Variants of a minibinder against a Streptomyces transcriptional regulator

Our target is a helix-turn-helix transcriptional regulator from Streptomyces.

Target sequence: MSGTAGGSGGGTVAADPYAKGFAAQEAAPGGGFTGIDPDGPAFLASLGGLVGKSGAAVDVVLPGRPAEARQMCAALLRLLRADRIAELRLLRTTAAPAGGTARDLAPDPECTARLRVTDTPIPEVVIVNGRSALVRSGGPSGRRASLVHAPDVVGTLQALFSGVWRTAVPADGPRGDPAFELSEGAYRVLRQMCTGDTDTAAARELSISVRTYRRHAAEILRVLGVTSRFQAGVRAMELGLLSSCGPLR

Starting binder sequence: MMTGREFKRWYEDFLKATEGLSYEDRLYDLIQALAEISPSVSPSLKKKAIFYLLSGSNDTDIFLDFD

The predicted pose of the binder on its target:
Amino acid sequence: MSGTAGGSGGGTVAADPYAKGFAAQEAAPGGGFTGIDPDGPAFLASLGGLVGKSGAAVDVVLPGRPAEARQMCAALLRLLRADRIAELRLLRTTAAPAGGTARDLAPDPECTARLRVTDTPIPEVVIVNGRSALVRSGGPSGRRASLVHAPDVVGTLQALFSGVWRTAVPADGPRGDPAFELSEGAYRVLRQMCTGDTDTAAARELSISVRTYRRHAAEILRVLGVTSRFQAGVRAMELGLLSSCGPLR
Amino acid sequence: MMTGREFKRWYEDFLKATEGLSYEDRLYDLIQALAEISPSVSPSLKKKAIFYLLSGSNDTDIFLDFD
Repeated sequence: MSGTAGGSGGGTVAADPYAKGFAAQEAAPGGGFTGIDPDGPAFLASLGGLVGKSGAAVDVVLPGRPAEARQMCAALLRLLRADRIAELRLLRTTAAPAGGTARDLAPDPECTARLRVTDTPIPEVVIVNGRSALVRSGGPSGRRASLVHAPDVVGTLQALFSGVWRTAVPADGPRGDPAFELSEGAYRVLRQMCTGDTDTAAARELSISVRTYRRHAAEILRVLGVTSRFQAGVRAMELGLLSSCGPLR
Repeated sequence: MMTGREFKRWYEDFLKATEGLSYEDRLYDLIQALAEISPSVSPSLKKKAIFYLLSGSNDTDIFLDFD
């Protein structure tokens, strides 16, 4: 209807077609991008509808909030156990979730076995059979979600997912991300432990108390499954957690 | 079909129109915008736009090199 007088609109449309549509097009018409309810249960219902009866290949970037990620994993496991999903790849990014740690990983071993972790910021998406996608945003503008059917956009999203997933670290392996199980403070202590400094000197360098330094050292021993700090250094080097042990000072 | 130069200008307008939005909102809006213009834009340019937003780059000259 707005295009009925379009005899002279070509130059104007080319000049600024994007600006006229951005804020007003959350419910854009057509099959390429359709607004849907972003709320957790409604979003999961849309996922169930999109997966269909059997055999789907599903790629998921988990929500940043731990409770939502657990709800997503539970829903995906139900679909997997019902043979409605045949192949499932899960990705979690540390770039989005505040305070996320390895301890916030999905509790079910079946999800953890399919989960990889990345520090690449990637949107919360669900990609089904490389042909449809659900996208959700949780930014300050409010929650928004859409169903995407535009084939080459979905294909681009799947290519992005596959590239990130291929280099992401499996959450459950012995070569997984033990730093992901370590707090940020413990990881800093791990790096400092290879300098050879006394606990007092190392704690001073990190601007923490000696008691705090030792608590993190004990955490490192437990996570790495070793009983001495020397063994921890050796184990950390074997696992690639210390790519460089350069002197910190 | 958009040239890299035309797409560069389009992408710059997108960045200006979404200035001040969170990263998550910008990415969501980019996916929507790409879906709306998808037939006019090569898959290579779309992939590059999403990748560079993810990397935090604002260097739009990258679209000129792809042509």

Every structure and outcome here is a computed prediction, and none has been tested at the bench.

1. We begin with two edits to the binder, F14->Y and L27->R. F14, in helix 1, rests on target F22, and L27, in helix 2, on target P123. In the predictions, the pair appears highly detrimental to binding. No reliable bound arrangement emerges. A charge beside the nonpolar proline may be costly, though either edit could be responsible. The starting design remains the current lead.

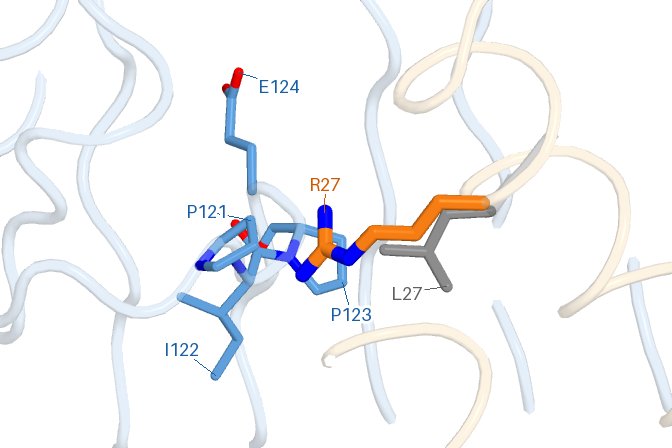
L27->R overlaid on the earlier pose, with the old side chain gray, the new one orange, and target P121, I122, P123 and E124 blue. Dashes in these pictures mark polar contacts in a single prediction; the text counts only contacts that most of the models share.

2. Next come Y28->T and I50->Q. Y28, in helix 2, lies against target F33, V135, S137 and R144 and hydrogen-bonds to S146 and the A145 backbone. The binder's I50, in helix 3, grazes target T156, L157 and L160. Under these edits, predicted binding is much worse, and the binder cannot be placed with confidence. Threonine is probably too short to cover the strands as the ring does.

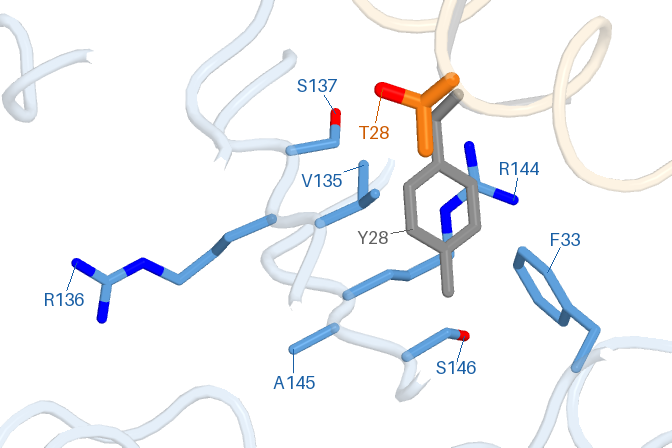
Y28->T overlaid on the earlier pose, near target V135, S137, R144 and S146.

3. This round tries E24->L and I31->L in helix 2. E24 skims target S137, while I31 nestles against target F33, V135 and L157. Computationally, the combination probably impairs binding. The new pose is uncertain, so contacts cannot tell us whether the lost charge or the altered branching matters.

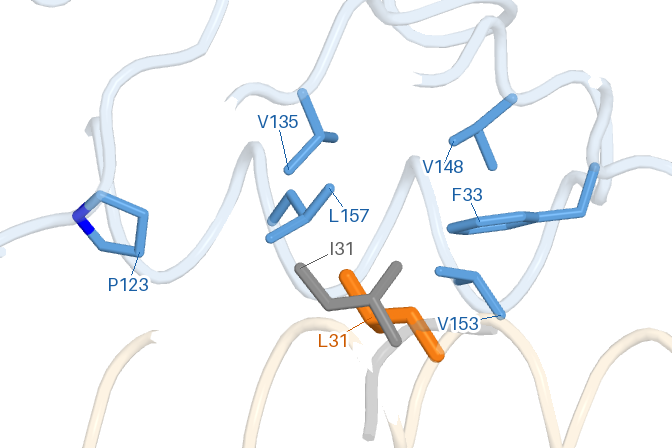
I31->L among target F33, V135, V148 and L157.

4. Now we take D13->T and Q32->F. D13, in helix 1, sits near the like charge of target D16, and Q32, in helix 2, touches target F33. Once these edits are introduced, the design is expected to become a weaker binder. It has no dependable pose. Any relief of repulsion seems outweighed, perhaps by the bulk of the new ring.

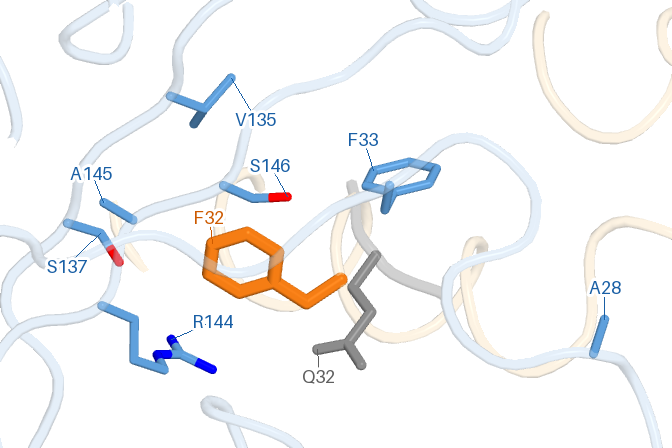
Q32->F beside target F33, V135 and S146.

5. The next edits are E36->F and S38->T. E36, in helix 2, has no consistent partner, and the loop residue S38 hydrogen-bonds to target D152. Introduced into the current lead, they produce a loss in predicted binding. The binder's placement is unresolved, leaving the cause open.

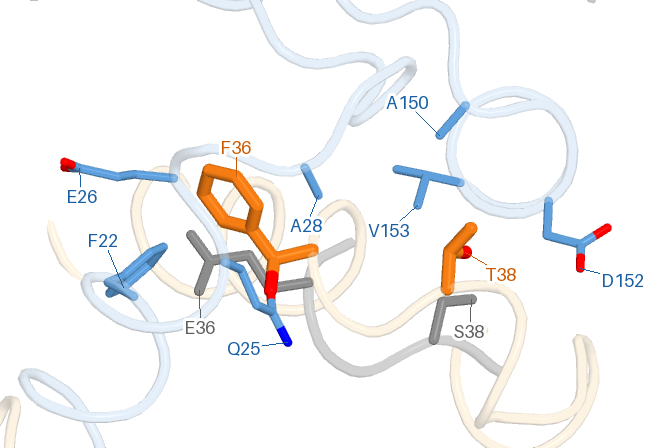
E36->F and S38->T with target F22, Q25, A150 and D152.

6. We turn to Q32->L and L54->N. Q32 lies on target F33, and L54, in helix 3, on target L160. In the model, the pair appears strongly beneficial to binding. L32 keeps target F33 and adds S146, while N54 still meets target L160. The binder shifts, bringing its E24 to target P123, Y28 to R136 and I31 to V148, while its S22 leaves target P140 and Y28 leaves F33. Leucine plausibly suits this largely nonpolar patch, but the edits cannot be separated. Both carry forward in the current lead.

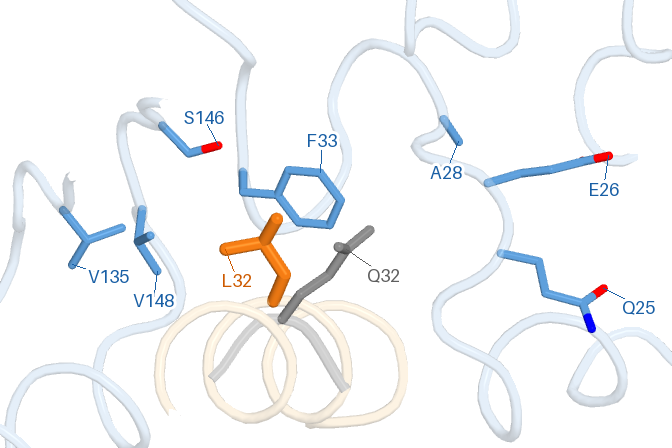
Q32->L near target F33, V135, S146 and V148.

7. Consider Y28->H and I31->M. Y28 spans the target strands around V135 and S146, and I31 now contacts target V148 and L157. Under these edits, computed binding is essentially unaffected. H28 keeps most of the strand contacts and hydrogen-bonds to target S137 and S146, while M31 adds target V135 and V153. A polar ring and a flexible nonpolar chain seem adequate substitutes together. We keep the current lead.

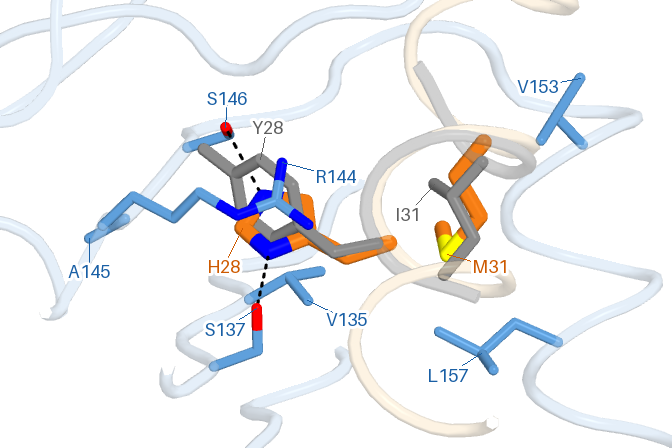
Y28->H and I31->M against target V135, S137, S146, V153 and L157.

8. Here the edits are L27->M and Y52->L. L27 touches target P123, whereas Y52, in helix 3, has no lasting target contact. By the predictions, the pair probably improves binding greatly. M27 stays on target P123, and L52 remains out of contact. The pose moves: binder Y23 gains packing and a backbone hydrogen bond at target I122, and binder P43 reaches target D152, although the E24 contact with target P123 and the I31 contact with target V148 lapse. Methionine's flexibility may permit this reseating, or L52 may act through the binder's fold. This variant becomes the current lead.

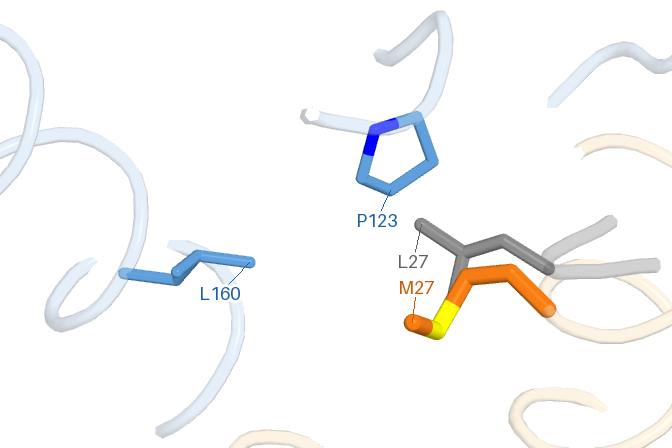
L27->M with target P123 and L160.

9. We move to E24->K and A35->G in helix 2. E24 lightly brushes target A96, P97 and S137, and A35 sits on target G32. With these edits in place, the design becomes a far weaker binder in the model. The pose shifts and K24 forms a salt bridge with target E124, but G35 only grazes target F33, and binder L32 loses target S146. Glycine may sacrifice both packing and helix stability.

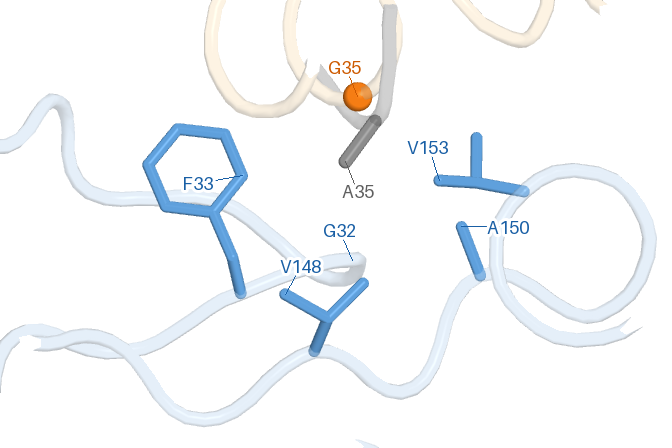
A35->G near target G32 and F33.

10. In helix 3 we try P43->E and F51->T. P43 contacts target D152, and F51 covers target T156, A159 and L160. Applied to the current lead, these edits produce a large loss in computed binding. In the shifted pose, T51 has no stable contact and E43 lies against target D152. Uncovering the target helix and pairing like charges could both hurt.

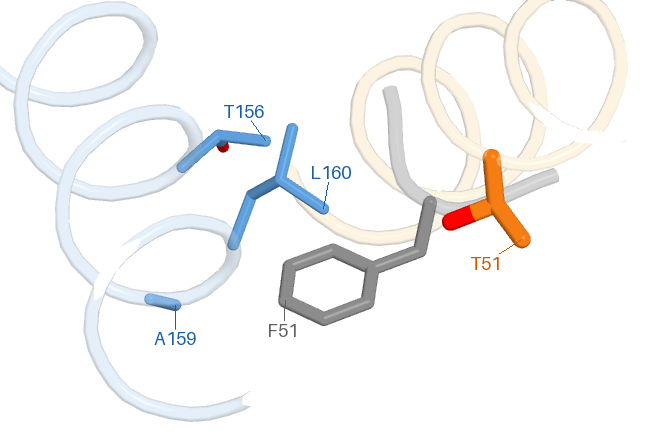
F51->T facing target T156, A159 and L160.

11. Next are Y28->Q and E36->G. Y28 lies across the target strands, and E36 now leans on target F33. The pair appears severely detrimental to predicted binding. Q28 hydrogen-bonds to target S137 and R144 but gives up R136, A145 and S146. G36 scarcely reaches the target, and binder D25 loses its salt bridge to target R144. New hydrogen bonds apparently cannot replace a ring, though glycine may also loosen the helix.

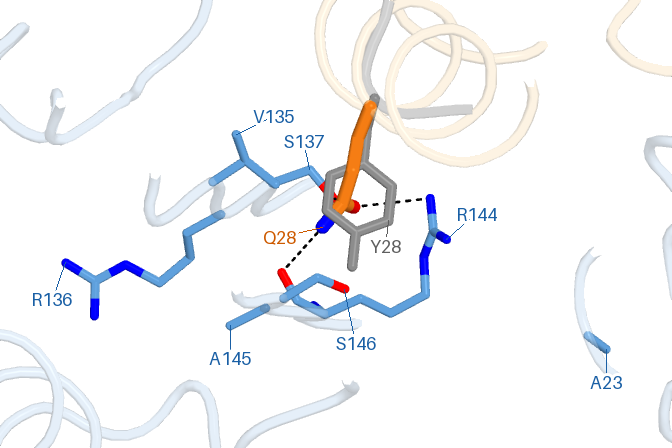
Y28->Q beside target S137, R144, A145 and S146.

12. This round combines L32->D and P43->H. L32 sits among target F22, F33 and S146, and P43 against target D152. Under these edits, modelled binding is far worse, with no trustworthy pose. Burying a carboxylate near aromatic rings is a likely penalty, although histidine may contribute.

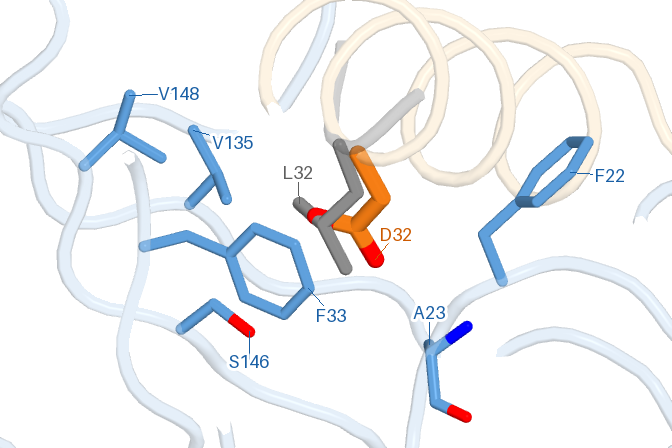
L32->D overlaid on the earlier pose, near target F22, F33 and S146.

13. Now consider D25->L and I31->Y. D25, in helix 2, hydrogen-bonds to target S137 and forms a salt bridge with R144. The binder's I31 touches target V135 and L157. The calculations suggest that the pair impairs binding heavily. No convincing complex forms. Leucine cannot make aspartate's polar interactions, and tyrosine may crowd a site that accommodates methionine.

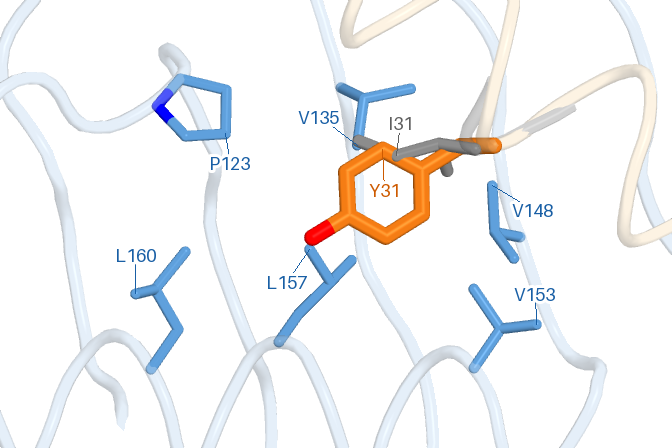
I31->Y overlaid on the earlier pose, among target V135, V148, V153 and L157.

14. We try Y23->F and N54->H. Y23, in helix 2, contacts target P121 and I122 and hydrogen-bonds to the latter's backbone. N54 touches target L160 and by now bonds to the P121 backbone. Once edited, the design is predicted to be neither a tighter nor a weaker binder. H54 preserves asparagine's interactions, while F23 loses the hydrogen bond but adds target P123, which may compensate. The current lead stands.

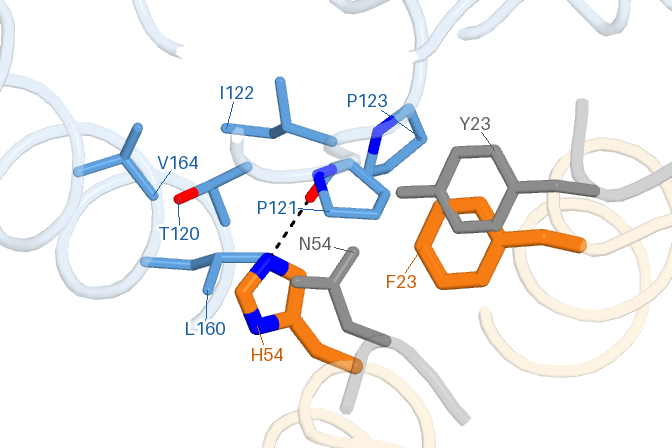
N54->H and Y23->F around target P121, I122, P123 and L160.

15. Take S38->H and I50->E. S38 now makes only glancing contact with target D152, and I50 presses on target T156. Introduced into the current lead, the edits produce a steep loss in expected binding. The pose is uncertain, but a charge beside the largely nonpolar target helix is a plausible cause, consistent with the loss accompanying I50->Q.

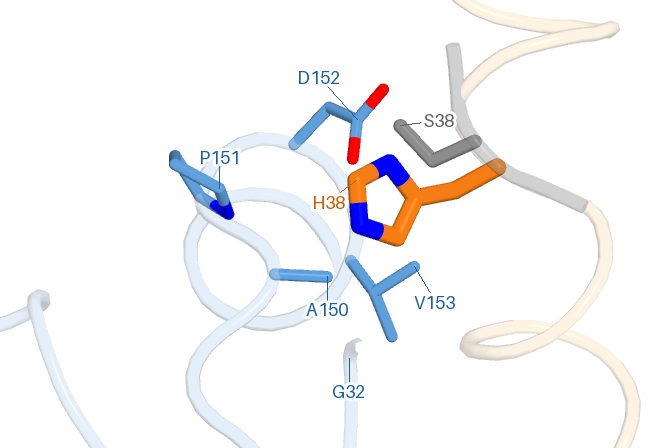
S38->H overlaid on the earlier pose, near target A150, P151 and D152.

The best design overall comes from round 8. It carries L27->M, Q32->L, Y52->L and L54->N, has a confidently modelled interface, and is predicted to bind far better than the start.

Final binder sequence: MMTGREFKRWYEDFLKATEGLSYEDRMYDLILALAEISPSVSPSLKKKAIFLLNSGSNDTDIFLDFD

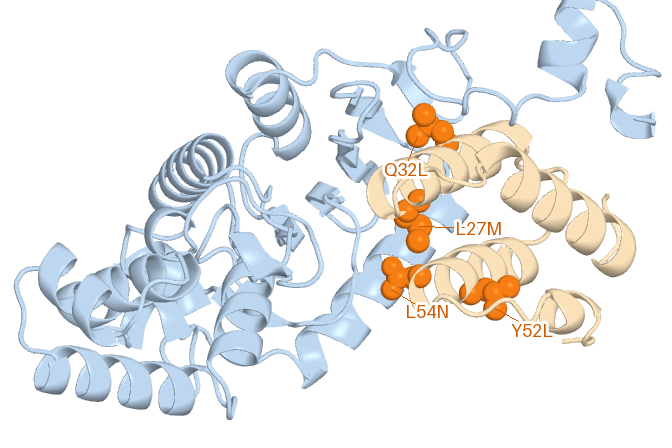
The final complex, with the target pale blue, the binder pale orange, and side chains that differ from the start as orange spheres.

So what does this target want? Because the edits come in pairs, preferences at single positions are inferences. Along binder helix 2, the predictions favor a hydrogen-bonding ring at 28 over the target strands, with acidic residues at 25 and 29 beside target R144. They favor medium-sized nonpolar chains nearby: methionine at 27 on target P123, isoleucine or methionine at 31 against V135 and L157, and leucine at 32 against F22 and F33.

Around that core, the favored design places aromatics at binder positions 10, 14 and 23 on target Y18, F22 and the P121 loop, respectively. Its helix 3 offers K46 to target D152, nonpolar I50 and F51 to the target helix around T156, and a hydrogen-bond donor at 54 to the target P121 backbone. The predictions disfavor variants with charges at binder positions 27, 32 or 50, bulky rings at 31 or 32, glycines in helix 2, or no ring at 28 or 51.